The target is uridine kinase.

Target sequence: MSGLSDNRRVLVESVAEEFLHNSRRGRRLVAVEGASDAPAARFADDLATILGERGQHAVRVSLGDVDEATLRRDTIEPFRAGTLPGADEDAVLVVDGRRLLNDAVRGVWHFTVWTLAGDDLPHSGVNVDVDVTDEDSPKRYFYDLCKLPPSFGERRPAAS

Starting binder: MDEMRRILAELAKAKSEEDLFYLIQIQLAKVRWYVYLLREEGGSREDIEELRRQLEEFLRNVFRIFRDRLSRRTIERIREEAEEIFED

Co-folded model of the target and the binder:
Amino acid sequence: MSGLSDNRRVLVESVAEEFLHNSRRGRRLVAVEGASDAPAARFADDLATILGERGQHAVRVSLGDVDEATLRRDTIEPFRAGTLPGADEDAVLVVDGRRLLNDAVRGVWHFTVWTLAGDDLPHSGVNVDVDVTDEDSPKRYFYDLCKLPPSFGERRPAAS
Amino acid sequence: MDEMRRILAELAKAKSEEDLFYLIQIQLAKVRWYVYLLREEGGSREDIEELRRQLEEFLRNVFRIFRDRLSRRTIERIREEAEEIFED
Repeated sequence: MSGLSDNRRVLVESVAEEFLHNSRRGRRLVAVEGASDAPAARFADDLATILGERGQHAVRVSLGDVDEATLRRDTIEPFRAGTLPGADEDAVLVVDGRRLLNDAVRGVWHFTVWTLAGDDLPHSGVNVDVDVTDEDSPKRYFYDLCKLPPSFGERRPAAS
Repeated sequence: MDEMRRILAELAKAKSEEDLFYLIQIQLAKVRWYVYLLREEGGSREDIEELRRQLEEFLRNVFRIFRDRLSRRTIERIREEAEEIFED
């Protein structure tokens, strides 16, 4: 089993659960971006894998730095039209890349993740910020409007 | 340093009503998830009420600051969605 420690799996499962809580059906679009490309791509890979384990049809696309027109023409529009490979009627598109979260395009995503490490800055305009400084034990970074209880970020779903 | 002030500053950068509404919706979705988790994990009623107070304070600031950029219909929709978070 490559890539997923127990702690990383728990975090990625928590993120997938949050996404599914808000977006259960239809062709749904998920963006993963970060201060560095490689951690974001690895997180998107793991998220797509976990979504697949939870019965979703995950379509995984890894982009580099593509402009808005290319993103829309080659990825978003084909996915919405069902012509992108794997784009079944309840599929989930999981994309990593650059310039996915600017104001021109961010409205297309049903769910967004920002990865950060070390001194990287969080992103206030995403659903989830994930601190991947320790990739085997990533943590939610709470860049939120609210002061949360101290233990909130450490909670796990009950086993039973 | 004030997390709310930073978030409001980011909202101010939105260039359209649609984009501003999208960013507000992100904050609503986060609170909805936190309320769900607290209820699932047996969190206290006080913790949930604190989230309610903080969301209400956030929305008061959003409506005060961005009144000229949000239509009445959009404001009513935001309020309705916020109230639904704490139902059930």

Every structure and binding outcome below is computed, and none has been measured.

## Candidate 1

If K30W goes into the binder, is the complex more or less stable?

Prediction: Much less stable. In the binder's second helix, K30 hydrogen-bonds to the backbone of target V126 and Y143. With tryptophan, the binder cannot be placed reliably, perhaps because a bulky ring cannot mimic lysine's flexible amine. The starting binder remains the parent sequence, the one to beat.

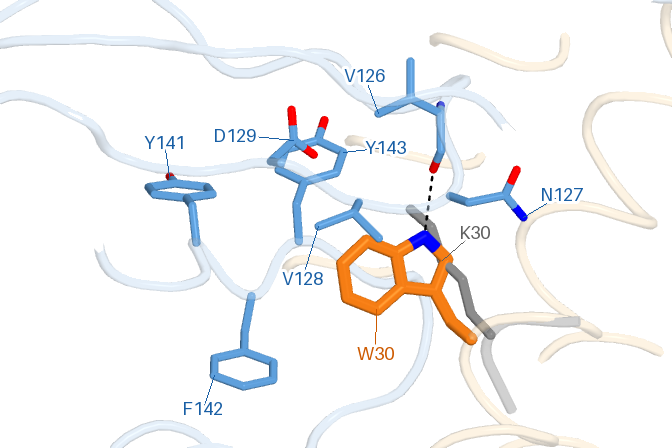
K30W near target V126, N127 and Y143, with the old side chain gray, the new one orange and target residues blue. The close-ups each come from a single predicted structure, whose polar contacts are dashed; the text follows the consensus of the predictions, so the two can differ.

## Candidate 2

With W33F, does the binder hold the target more firmly?

Prediction: No, less firmly. Binder W33 lies against target E17, E18 and H21. Phenylalanine leaves the binding arrangement uncertain, possibly because its smaller ring covers less of that helix. W33 stays.

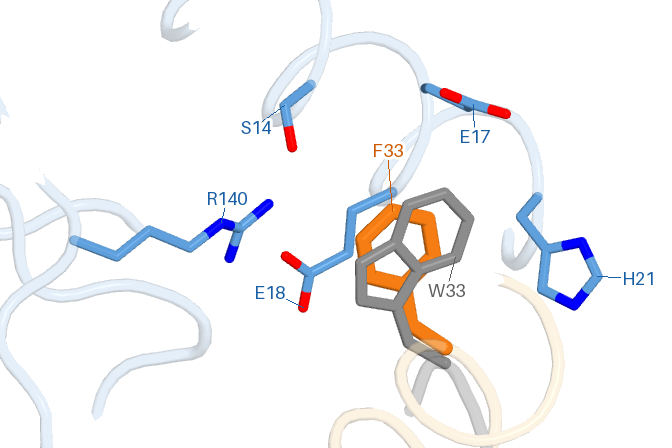
W33F beside target E17, E18 and H21.

## Candidate 3

After E3D, does the binder bind more or less avidly?

Prediction: More avidly, it seems. In the binder's first helix, E3 only grazes target Y143 and D144, whereas the shorter aspartate settles against Y143. That fit may outweigh the contacts lost with target S124 and R155. E3D joins the parent sequence.

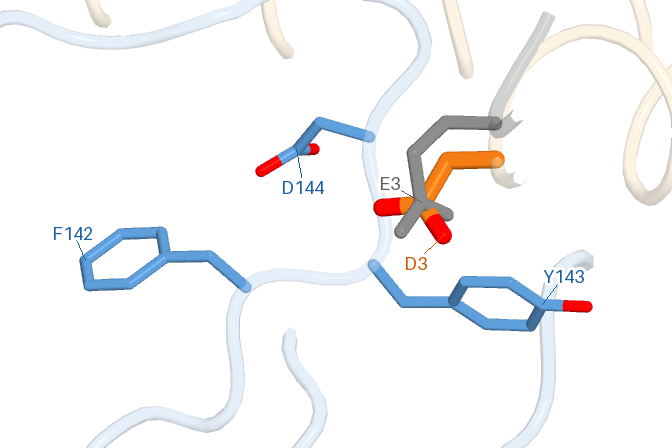
E3D beside target Y143 and D144.

## Candidate 4

What is the expected outcome of Y22H, Y34R and E40K together?

Prediction: Probably diminished binding. Binder H22 keeps the hydrogen bond to target R106's backbone but loses tyrosine's packing there. Binder R34 and K40 form salt bridges with target D144 and E17, respectively, but Y34's contacts with target F142, L148 and F152 disappear. Lost packing may outweigh the new charge pairs, though no single change can be blamed. None is kept.

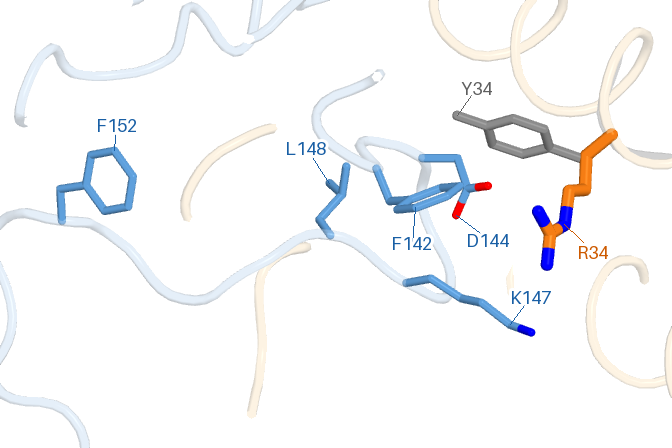
Y34R among target F142, D144, L148 and F152.

## Candidate 5

Does L11I make the complex more or less stable?

Prediction: Less stable. Neither side chain touches the target consistently, yet binder D3 loses target Y143 and binder I26 loses target N127. Isoleucine branches closer to the backbone and may shift the binder's first helix. L11 stays.

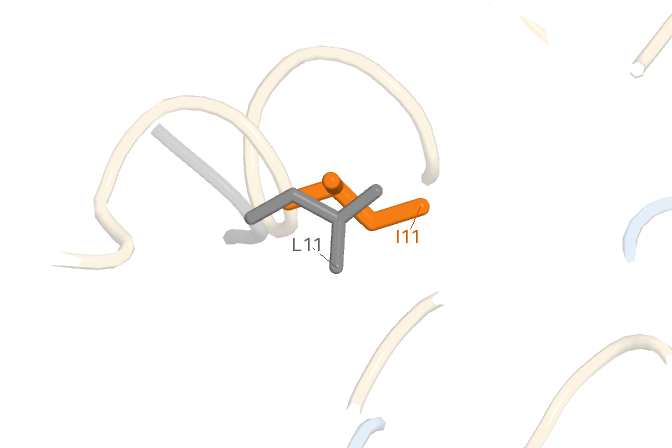
L11I, with no target residue close enough to draw.

## Candidate 6

Given M1Q, I26S and K30R, does the binder grip the target more firmly?

Prediction: No, far less firmly. Binder M1 has no lasting target contact, but I26 rests on target V126 and N127, and binder K30 bonds to the target backbone. No reliable complex emerges after the changes. Disruption at positions 26 and 30 is plausible, but their effects cannot be separated. The parent sequence stands.

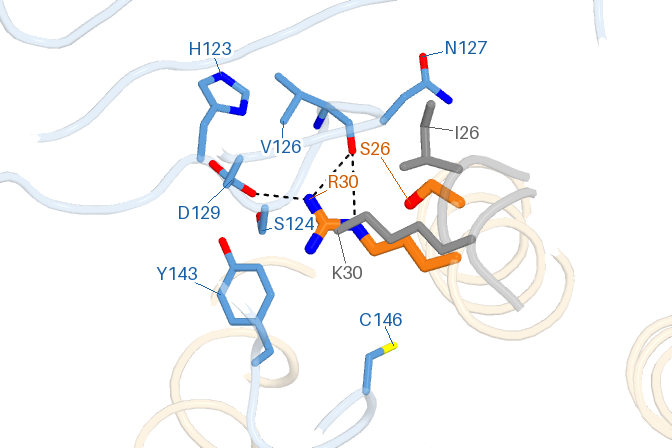
K30R and I26S near target V126, N127 and Y143.

## Candidate 7

After M1S, E10D and Y34R, is binding more or less avid?

Prediction: More avid, it seems. Binder position 1 remains off the interface, while D10 hydrogen-bonds to target S124, which E10 only brushes. Binder R34 replaces tyrosine's hydrogen bond to target D144 with a salt bridge, this time retaining contact with target F142 and L148. Polar pairing with preserved packing may explain the gain. All three changes carry forward.

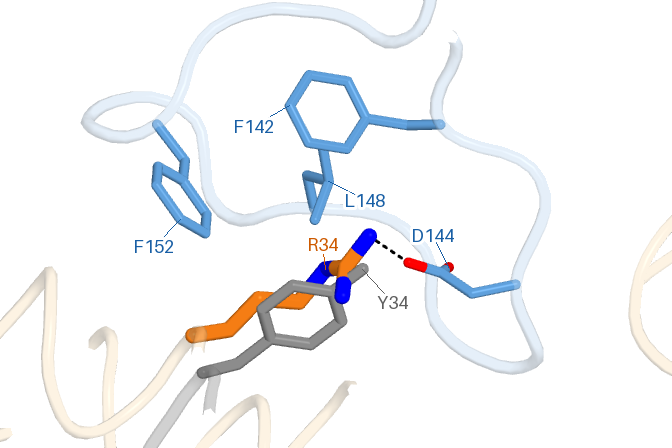
Y34R beside target F142, D144 and L148.

## Candidate 8

What should be expected from L23M, Q27N and D47E?

Prediction: Probably greatly diminished binding. Binder M23 meets target R106 as leucine does. The shorter N27 still touches target L145 but loses glutamine's hydrogen bond to the backbone of target S124. Binder E47 has less contact with target P149 than D47. The missing bond is one possible cause, and all three changes are dropped.

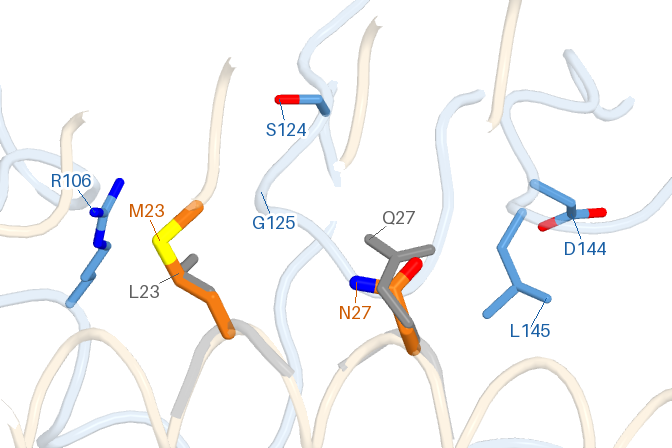
Q27N and L23M near target R106, S124 and L145.

## Candidate 9

If E40K goes in alone, is the complex more or less stable?

Prediction: More stable. Binder E40 has no regular partner on the target, whereas lysine forms a salt bridge with target E17. Placing a positive charge opposite this acidic helix likely accounts for the gain. E40K enters the parent sequence.

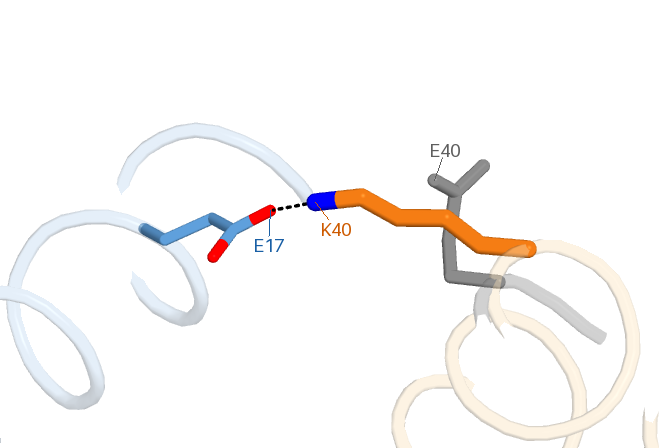
E40K opposite target E17.

## Candidate 10

With D47E alone, does the binder hold on more firmly?

Prediction: No, far less firmly. In the binder's third helix, D47 now only skims target P149, and the longer glutamate presses against it. That added contact does not explain the decline. D47 stays.

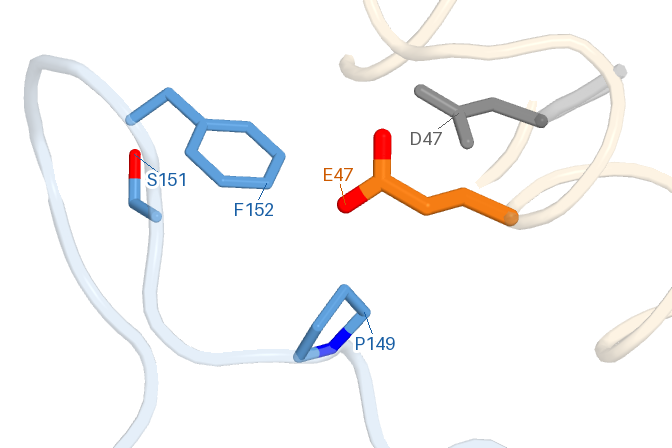
D47E near target P149, S151 and F152.

## Candidate 11

After L37E, does the binder bind more or less avidly?

Prediction: Much less avidly, it seems. Binder L37 sits against target F152, while glutamate merely brushes target S14 and R140. Binder R34 also loses its salt bridge to target D144. A charged group appears poorly suited to this hydrophobic spot, and L37 stays.

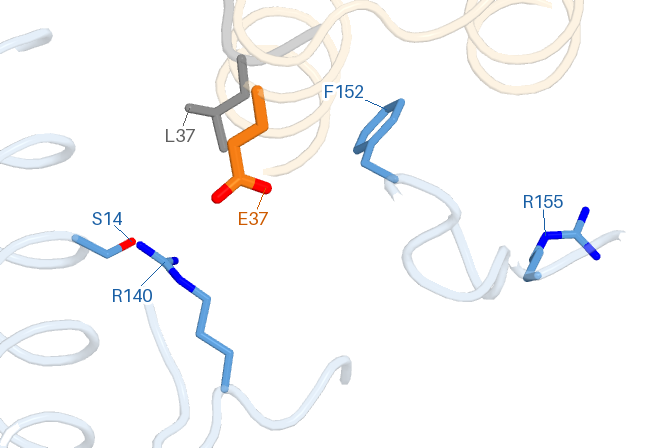
L37E near target S14, R140 and F152.

## Candidate 12

What is the expected outcome of D19Y?

Prediction: Probably diminished binding. Binder D19 forms a salt bridge with target R106, despite the like charge of target D103 nearby. Tyrosine touches both, plus target N102, but cannot pair charges, and binder Y22 and L23 lose interactions with R106. These losses may outweigh any relief from repulsion. D19 stays.

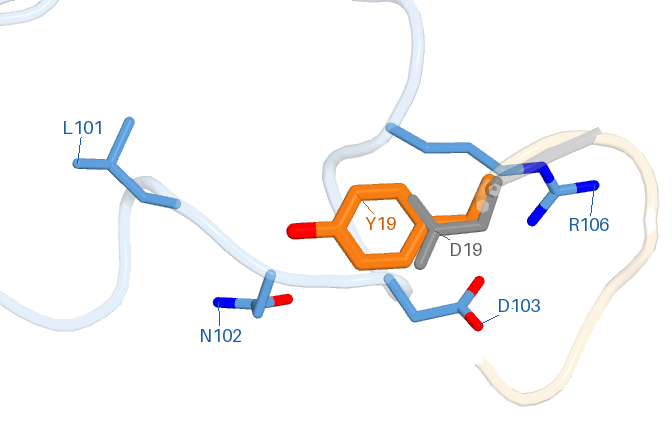
D19Y beside target N102, D103 and R106.

## Candidate 13

If W33F goes into the present parent sequence, is the complex more or less stable?

Prediction: Much less stable. Phenylalanine reaches the same target residues as tryptophan, E17, E18 and H21, but losses elsewhere include binder K30's hydrogen bond to target Y143. The smaller ring may alter how the helix sits. W33 is retained.

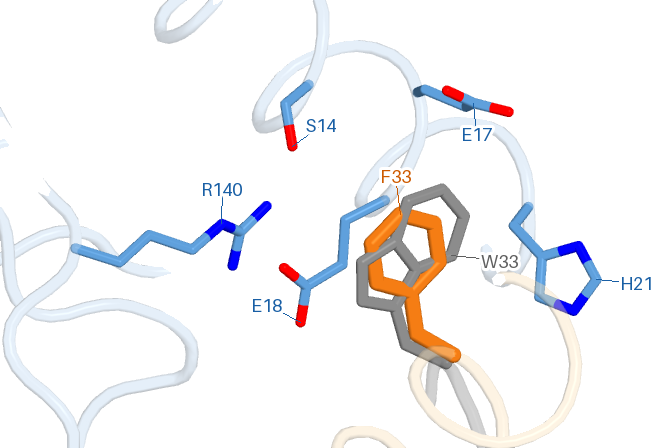
W33F facing target E17, E18 and H21.

## Candidate 14

Does Y36E give the binder a firmer hold?

Prediction: No, a far weaker one. Both side chains touch target H21, and binder D19 loses contact with target D103, so the contacts explain little. Glutamate may cover histidine less well than an aromatic ring, or repel nearby target E17. Y36 stays.

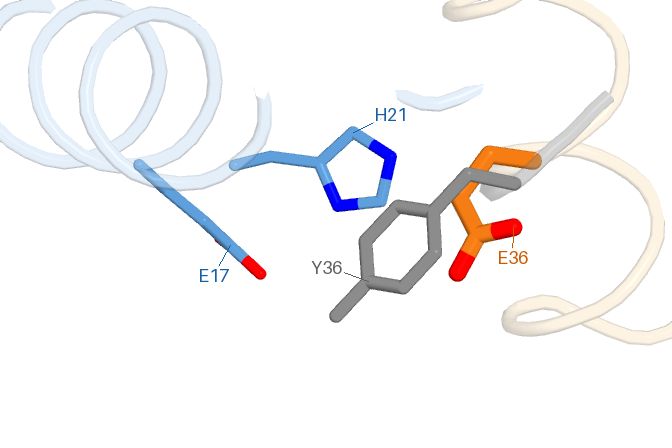
Y36E near target E17 and H21.

## Candidate 15

After M4R, R6K and D47E, is binding more or less avid?

Prediction: More avid, it seems. Binder R4 hydrogen-bonds to the backbone of target L145, which M4 hardly reaches. Binder K6 preserves contact with target Y143, and binder E47 moves against target P149. Binder L55 also meets L145, though binder K30 loses target V126 and N127. Since D47E alone fares badly, the first-helix changes probably compensate, but neither is isolated. All three carry forward.

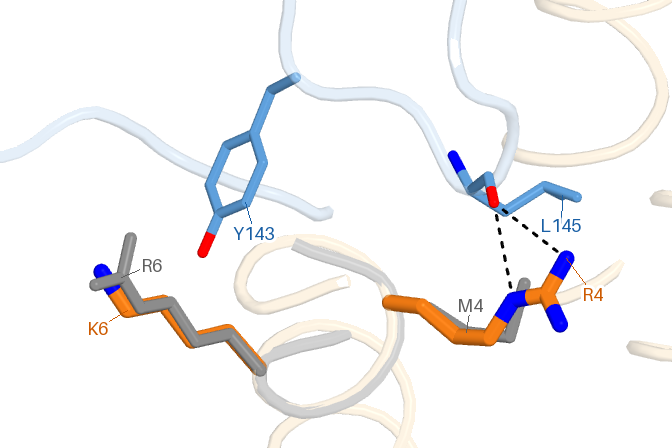
R6K and M4R near target Y143 and L145.

## Candidate 16

What should be expected from Y22S, L38V and E47A?

Prediction: Probably greatly diminished binding. Serine gives up binder Y22's contacts with target R106 and G107. Binder V38 keeps target F152 but loses target P149, which binder A47 scarcely reaches. Binder D19's salt bridge to R106 also disappears. The smaller side chains may leave gaps at both patches, and none is kept.

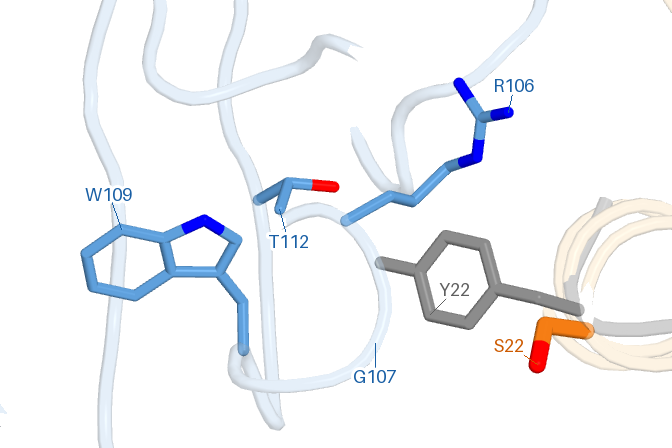
Y22S near target R106, G107 and W109.

## The resulting design

The best predicted binder is candidate 15, far ahead of the start, carrying M1S, E3D, M4R, R6K, E10D, Y34R, E40K and D47E.

Final sequence: SDDRRKILADLAKAKSEEDLFYLIQIQLAKVRWRVYLLRKEGGSREEIEELRRQLEEFLRNVFRIFRDRLSRRTIERIREEAEEIFED

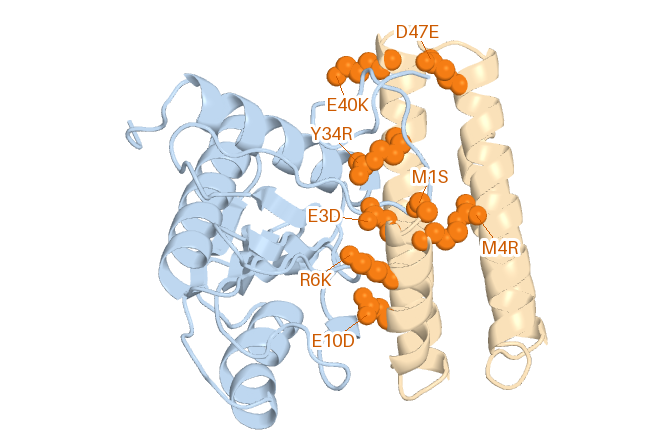
The final complex, with the target pale blue, the binder pale orange and side chains that differ from the start as orange spheres.

The predictions favor an interface built around the binder's second helix. It carries large aromatics, W33 and Y36 against target H21 and Y22 against target R106, along with hydrophobic L37 against target F152. Its charges complement the target's: binder D19, R34 and K40 pair with target R106, D144 and E17, respectively. Binder Q27 and K30 supply hydrogen bonds to the backbone of target loops, with I26 packing alongside.

In the binder's first helix, the predictions favor a short D3 against target Y143, with D10 and R4 hydrogen-bonding to target S124 and L145. Support for binder positions 4, 10, 22, 26, 27 and 34 comes only from combined changes and is less certain.

The predictions disfavor tryptophan at binder position 30, a smaller ring at 33, glutamate at 36 or 37, tyrosine at 19, isoleucine at 11, and D47E on its own.